The target is the bacterial small ribosomal subunit protein bS16.

Target sequence: MAVQIRMKRVGAINRSQWRIVVADVKMPRDGRFIEEIGSYDPLPLDEKFKINKDRLEYWLGQGARLSPSVKSLIKRAAKKTKKLTGAKS

Starting nanobody sequence, numbered sequentially: EVQLVESGGGLVQPGGSLTLSCAASGFIDDLIWTAWYRQAPGKKRELVAGILLNGYTTYADSVKGRFTISRDNAKNSVYLQMNSLRAEDTAVYYCAAIDLYSDSEANDRYWGQGTLVTVSS

Predicted starting complex, target first:
Amino acid sequence: MAVQIRMKRVGAINRSQWRIVVADVKMPRDGRFIEEIGSYDPLPLDEKFKINKDRLEYWLGQGARLSPSVKSLIKRAAKKTKKLTGAKS
Amino acid sequence: EVQLVESGGGLVQPGGSLTLSCAASGFIDDLIWTAWYRQAPGKKRELVAGILLNGYTTYADSVKGRFTISRDNAKNSVYLQMNSLRAEDTAVYYCAAIDLYSDSEANDRYWGQGTLVTVSS
Repeated sequence: MAVQIRMKRVGAINRSQWRIVVADVKMPRDGRFIEEIGSYDPLPLDEKFKINKDRLEYWLGQGARLSPSVKSLIKRAAKKTKKLTGAKS
Repeated sequence: EVQLVESGGGLVQPGGSLTLSCAASGFIDDLIWTAWYRQAPGKKRELVAGILLNGYTTYADSVKGRFTISRDNAKNSVYLQMNSLRAEDTAVYYCAAIDLYSDSEANDRYWGQGTLVTVSS
């Protein structure tokens, strides 16, 4: 069974929010899922992205694939953290 | 495309230490996740430790407190420091990574060829 870490749409018609879920790749995007591991709210100025890093690494270790949208969120979050730590001189 | 090369395996006594290295051919900053797996004879490959691009780490319960994963961007490498080694740590250790640029959902990670660690008196 192949599983994917992807976003599932929730929230009101005019106010989309997302759950980050682990699901069978054959299931519809907004269908049943195995585990919810995070959330994403694009509306706040600084975007609210939360992910349980232990569950993320567990499922990555089991071979779960990352959807392009979840990859993009992880990349943005990691680059913002790196820029703020003073890794530049 | 990323190439991963493991090194540092060998024969070590129980209670000893080893450091494994995983050198990447591309930029390590392009790896969302890098991990060490191991596979003992007749057993399934299991996750040992992982490190996310932002530096967050996790460990299998069996190695927690004994093993440390780290990144060194200047050397473009990921390391696994293994302390207090036990006979059950004997395995082939593999480096694996997920990069930012893979467009294939069917095969989204790269694997090294493995390095053998033997813990024996």

All structures and effects on binding described here are predicted by computation, not measured.

## Round 1: Gly50

The starting nanobody, the initial template, receives lysine in place of Gly50, a CDR2 residue that only grazes target Glu57. The variant ranks far lower, and no reliable binding arrangement emerges. A long side chain probably lacks room here, even with an acidic partner nearby.

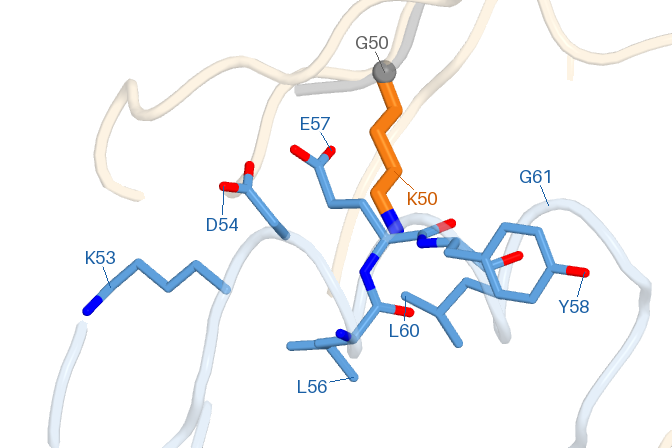
Lysine in place of Gly50, laid onto the earlier design's pose near target Asp54, Glu57 and Tyr58, with the old residue gray, the new one orange and the target's residues blue. Only one of the repeated predictions is pictured each time, with dashes for its possible hydrogen bonds; the description keeps to bonds found in a majority of the models.

## Round 2: Ile32

The change is aspartate in place of Ile32, which reaches from CDR1 to target Leu66, Lys71 and Ile74. Predicted binding is greatly reduced, and the nanobody's placement becomes uncertain. The likely cost is burying a charge against a largely nonpolar patch.

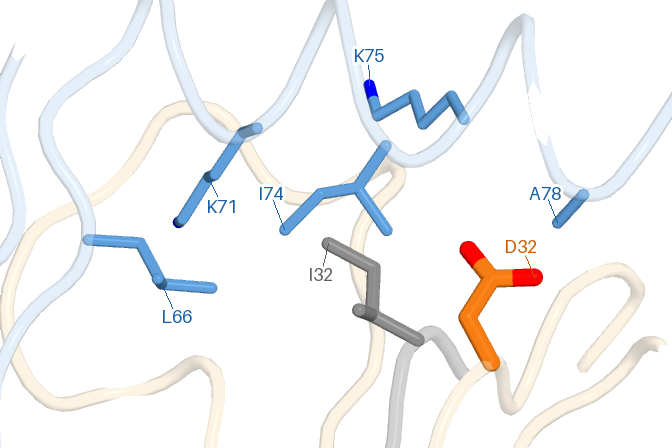
Aspartate in place of Ile32, with target Leu66, Lys71 and Ile74.

## Round 3: Arg109

In CDR3, Arg109 hydrogen-bonds to the backbone of target Leu60 and Ala64 and rests against Gly63. With asparagine in place of Arg109, computed binding goes down sharply. No dependable complex is modelled, plausibly because the short amide cannot reach the same backbone carbonyls.

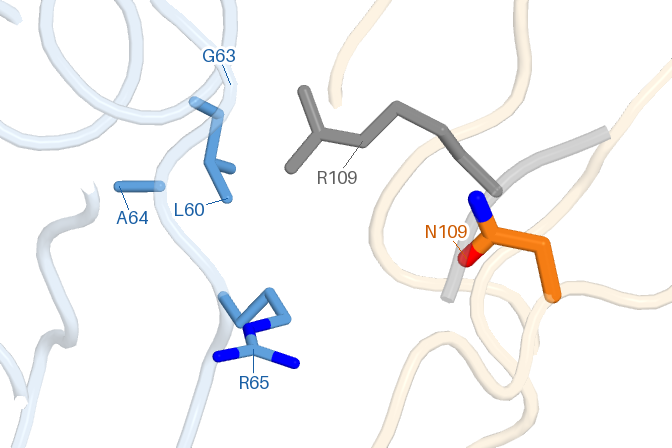
Asparagine in place of Arg109, with target Leu60, Gly63 and Ala64.

## Round 4: Trp33

This round puts leucine in place of Trp33, a CDR1 residue that hydrogen-bonds to target Glu57 and lies across Glu57, Leu60 and Gly61. The predicted effect is negative, and the complex is poorly defined. Leucine lacks both the broad ring and its hydrogen-bond donor, and either loss could matter.

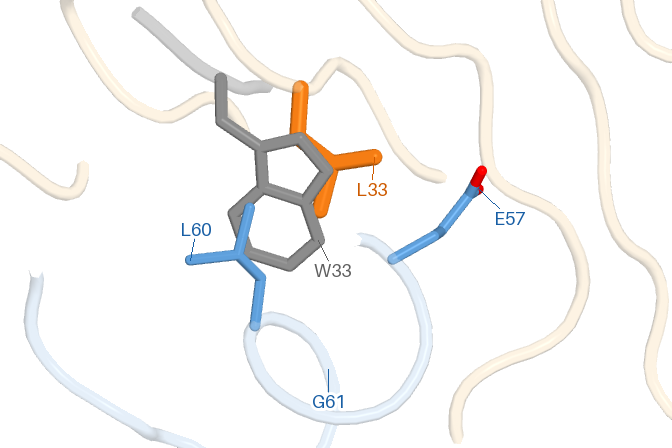
Leucine in place of Trp33, with target Glu57, Leu60 and Gly61.

## Round 5: Asp108

Asp108 of CDR3 sits against target Arg65. A variant with tryptophan in place of Asp108 ranks lower, and its contacts cannot be assigned with confidence. The ring may crowd the loop, or the acid may have helped offset the arginine's charge.

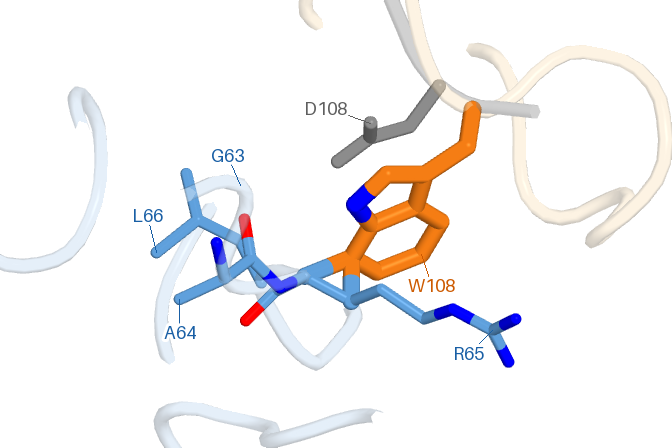
Tryptophan in place of Asp108, with target Ala64, Arg65 and Leu66.

## Round 6: Arg109

Isoleucine in place of Arg109 alters the binder residue that hydrogen-bonds to the target backbone at Leu60 and Ala64. The predicted effect is strongly negative, with no trustworthy structure. A hydrocarbon side chain cannot form those bonds, which probably contributes.

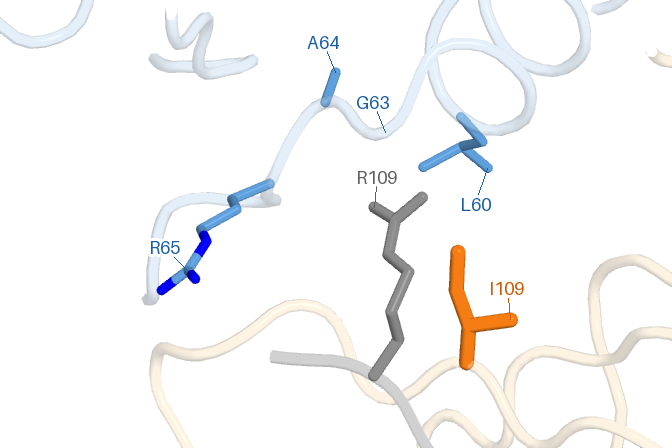
Isoleucine in place of Arg109, with target Leu60, Gly63 and Ala64.

## Round 7: Leu100

CDR3 receives valine in place of Leu100, which leans on target Lys75. Predicted binding is improved, and the variant becomes the template.

Val100 keeps that contact. Target Lys75 also gains a salt bridge with binder Asp30 and packing from binder Leu53. Binder Ile98 takes over from Ile32 against target Leu66, while binder Ile51 and Thr58 lose their backbone hydrogen bonds to target Glu57. The shorter side chain may let the surrounding loops settle more closely around Lys75.

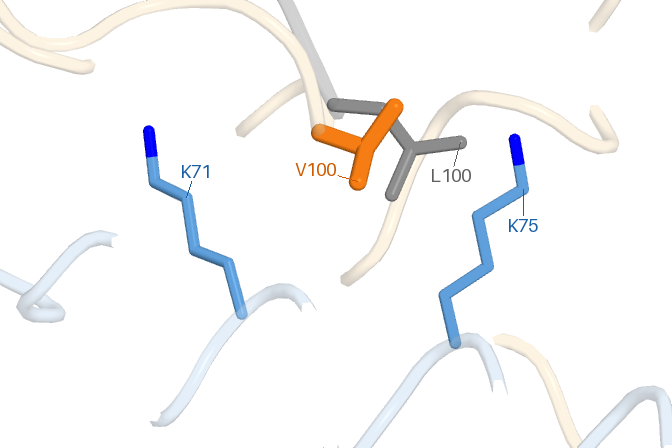
Valine in place of Leu100, with target Lys71 and Lys75.

## Round 8: Gly50

The new template receives tyrosine in place of Gly50, which has only marginal contact with target Glu57. Computed binding goes down steeply, and the nanobody cannot be placed reliably. Lysine and tyrosine differ in chemistry but fare alike, which suggests that size is the obstacle.

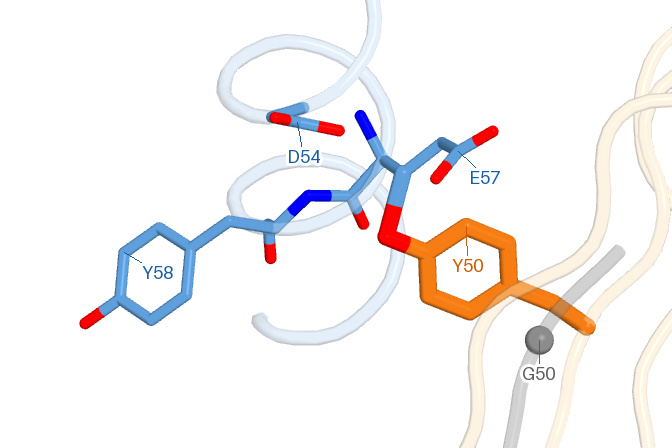
Tyrosine in place of Gly50, with target Asp54, Glu57 and Tyr58.

## Round 9: Leu52

Leu52 of CDR2 lies along a target helix at Lys53, Leu56 and Glu57. With isoleucine in place of Leu52, the design ranks far lower.

Ile52 retains these partners and adds a backbone hydrogen bond to Glu57, but binder Ile98 and Asp108 lose their packing against target Leu66 and Arg65, respectively. The local contacts do not explain so large a drop. Branching nearer the backbone may shift how the nanobody sits.

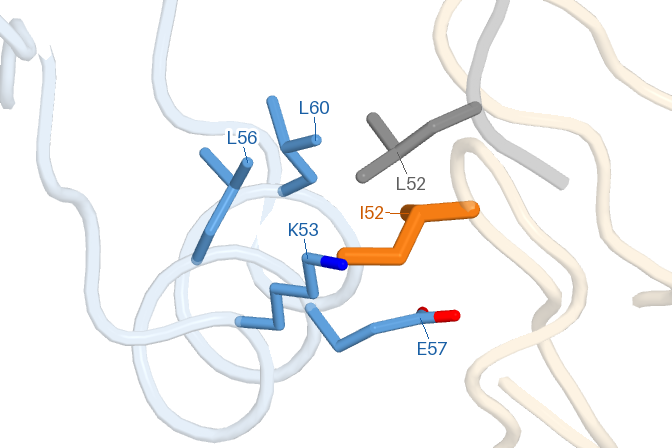
Isoleucine in place of Leu52, with target Lys53, Leu56 and Glu57.

## Round 10: Leu53

The change is arginine in place of Leu53, a CDR2 residue resting on target Lys75 and Ala78. Predicted binding is reduced. The arginine only brushes target Ile74, Lys75 and Ala78, and binder Asp30 loses its salt bridge to Lys75. Looser packing and added positive charge beside a lysine-rich helix are plausible causes.

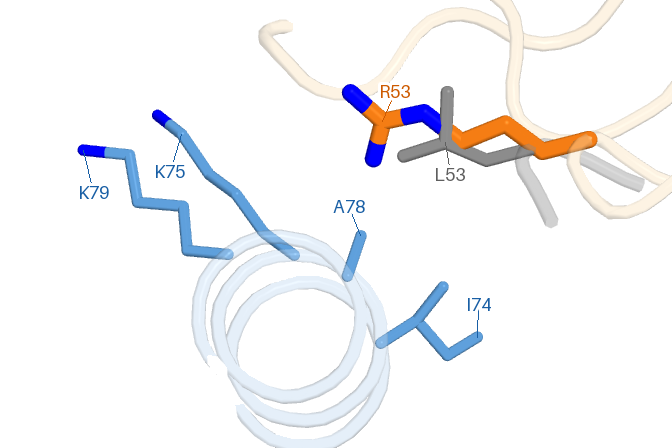
Arginine in place of Leu53, with target Ile74, Lys75, Ala78 and Lys79.

## Round 11: Arg109

This round puts tryptophan in place of Arg109, the binder's link to target Leu60, Gly63 and Ala64. The variant ranks far below the template and has no well-defined binding mode. Tryptophan can donate a hydrogen bond, but its rigid ring probably cannot span the backbone groups as arginine does.

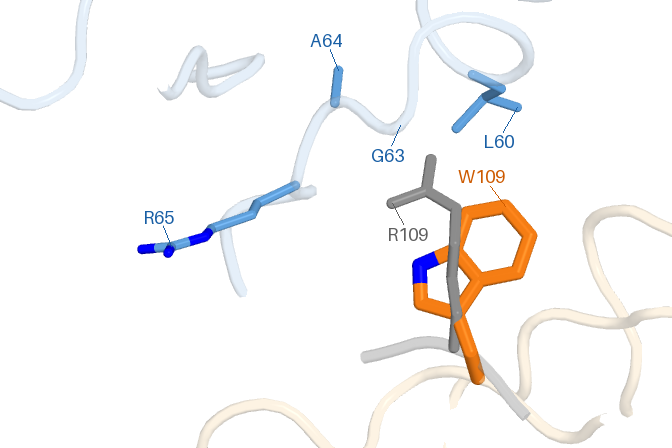
Tryptophan in place of Arg109, with target Leu60, Gly63 and Ala64.

## Round 12: Asp99

Asp99 of CDR3 makes a backbone hydrogen bond to target Lys71. With glycine in place of Asp99, predicted binding is essentially unchanged, and the template is kept.

Gly99 scarcely reaches Lys71. Binder Ser102 and Glu105 lose their backbone hydrogen bonds to the target, binder Asp108 leaves target Arg65, and binder Ile32 regains target Leu66. The lost contacts may contribute little, or the regained packing may offset them.

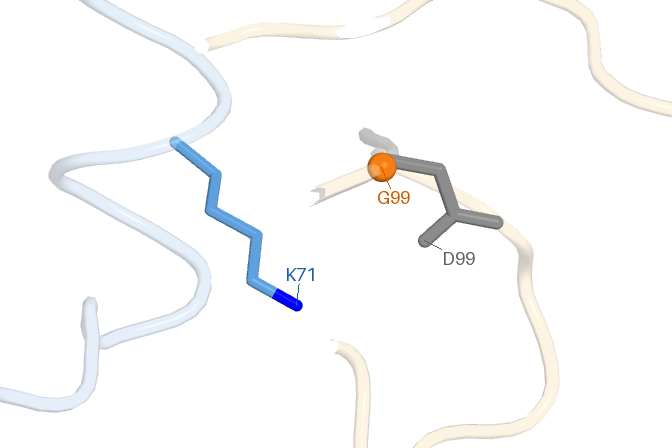
Glycine in place of Asp99, with target Lys71.

## Round 13: Arg109

The binder receives histidine in place of Arg109, which covers target Gly63 and hydrogen-bonds to the backbone on either side. Predicted binding is greatly reduced.

His109 still covers Gly63 but makes neither bond, and binder Trp33 loses its hydrogen bond to target Glu57. Gains elsewhere do not compensate: binder Ile32 meets target Leu66, binder Thr58 forms a backbone hydrogen bond to target Glu57, and binder Asp108 forms a salt bridge with target Lys71. Together with the other replacements, this points to arginine's reach and hydrogen bonding as decisive.

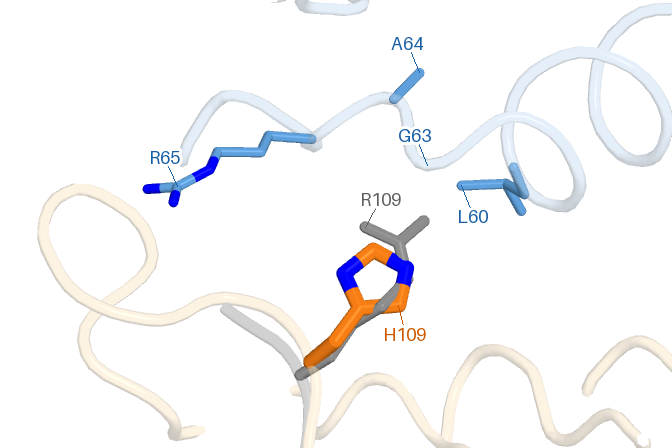
Histidine in place of Arg109, with target Leu60, Gly63 and Ala64.

## Round 14: Asn54

CDR2 receives aspartate in place of Asn54, which lightly touches target Lys53 and Ala78. Computed binding goes up, and the change joins Val100 in the template. The new aspartate forms a salt bridge with Lys53 and packs against Ala78, while binder Ile32 regains target Leu66. Adding a complementary charge with almost no change in size probably turns a loose contact into a useful one.

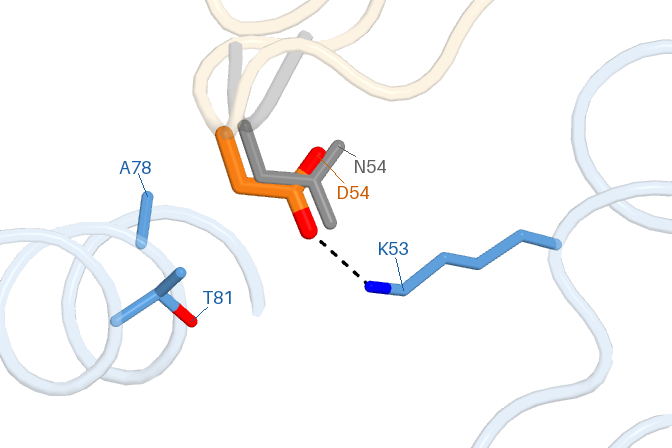
Aspartate in place of Asn54, with target Lys53, Ala78 and Thr81.

## Round 15: Glu105

Glu105 of CDR3 forms a backbone hydrogen bond to target Arg65. Proline in place of Glu105 ranks about level with the template and is not carried forward. The bond persists, suggesting that the acidic side chain adds little here.

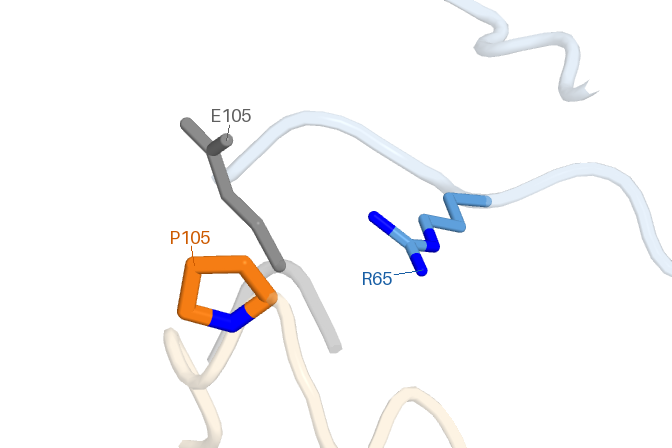
Proline in place of Glu105, with target Arg65.

## Round 16: Trp33

Leucine in place of Trp33 is now applied to the template carrying Val100 and Asp54, where the tryptophan still engages target Glu57, Leu60 and Gly61. The predicted effect is strongly negative, and again no reliable complex results. Losses in both backgrounds suggest that nonpolar character alone cannot substitute for the indole ring.

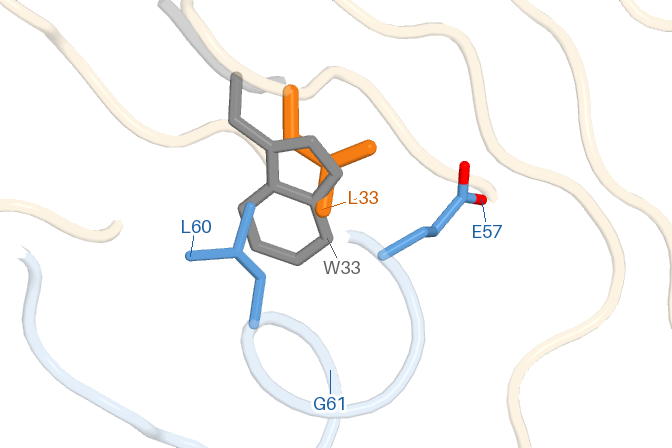
Leucine in place of Trp33, with target Glu57, Leu60 and Gly61.

## Round 17: Ser102

The change is threonine in place of Ser102, a CDR3 residue with a backbone hydrogen bond to target Lys71. Predicted binding is about the same, so the template retains serine. The bond survives, and binder Asp103 gains contact with target Pro68. The extra methyl group appears to be tolerated without clear benefit.

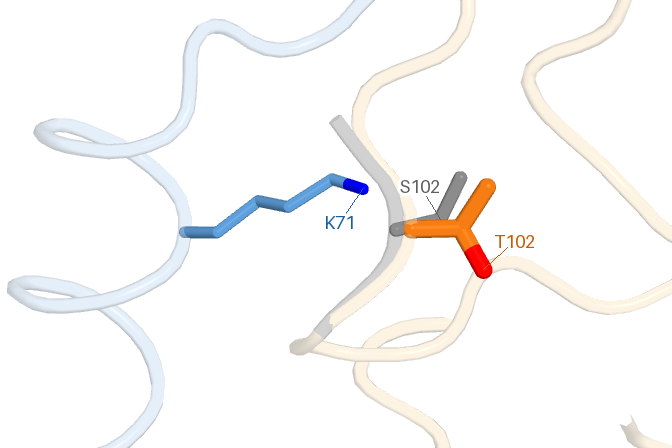
Threonine in place of Ser102, with target Lys71.

## Round 18: Tyr56

Tyr56 of CDR2 lies against target Lys53 and target Asp54, hydrogen-bonding to the latter. With arginine in place of Tyr56, computed binding goes down.

Arg56 forms salt bridges with target Asp54 and Glu57 and packs against Lys53 and Glu57, while binder Tyr37 gains a hydrogen bond to the backbone of target Leu60. However, binder Trp33 loses its bond to Glu57 and its contact with target Gly61, and binder Leu52 leaves Lys53. Arginine may compete with the tryptophan for Glu57, costing more than the salt bridges return.

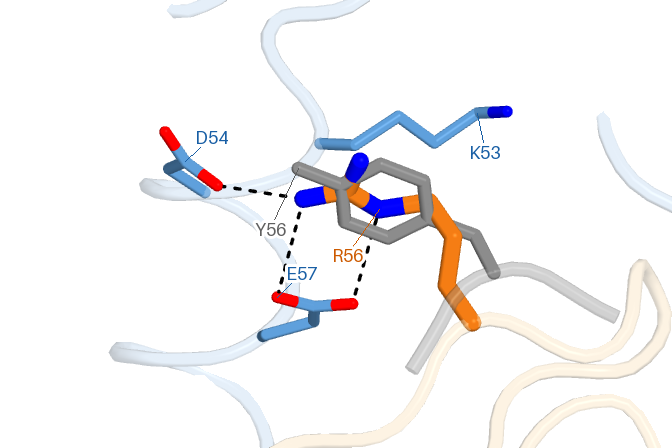
Arginine in place of Tyr56, with target Lys53, Asp54 and Glu57.

## Final design

The best design carries valine in place of Leu100 and aspartate in place of Asn54. It ranks far higher than the starting nanobody, and its interface is predicted with confidence.

Final sequence: EVQLVESGGGLVQPGGSLTLSCAASGFIDDLIWTAWYRQAPGKKRELVAGILLDGYTTYADSVKGRFTISRDNAKNSVYLQMNSLRAEDTAVYYCAAIDVYSDSEANDRYWGQGTLVTVSS

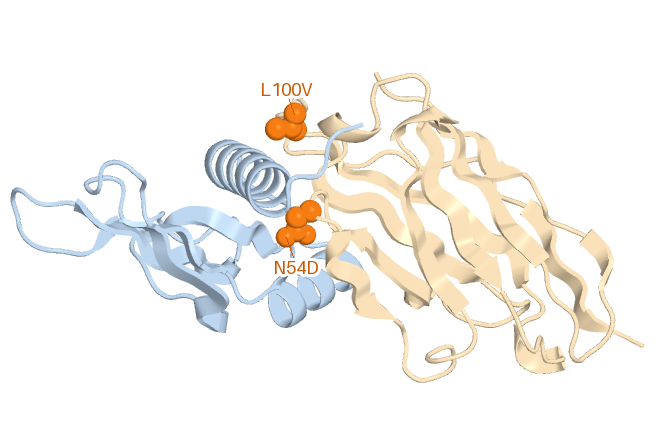
The whole final complex, with the target pale blue, the binder pale orange and the changed side chains, Asp54 and Val100, as orange spheres.

## What the predictions favor

Along the target's Lys53 to Gly61 helix and the loop after it, the predictions favor binder Trp33 for broad packing and a hydrogen bond, Leu52 for its particular shape, and Arg109 for hydrogen bonds to the backbone. Binder position 50 does best without a side chain, and position 56 prefers tyrosine to arginine.

Facing the target helix that carries Lys71, Lys75 and Ala78, they favor nonpolar binder residues: Ile32, Leu53 and the compact Val100. Binder acids complement nearby lysines, with Asp54 meeting target Lys53 and Asp30 meeting target Lys75, although Asp30 is never varied. Binder positions 99, 102 and 105 make backbone contacts and tolerate the changes tried.

The predictions disfavor bulk at binder positions 50 and 108, an acid at 32, leucine at 33, isoleucine at 52, arginine at 53 or 56, and every tested replacement of Arg109. A new salt bridge appears most useful when it leaves the neighboring packing and hydrogen bonds intact.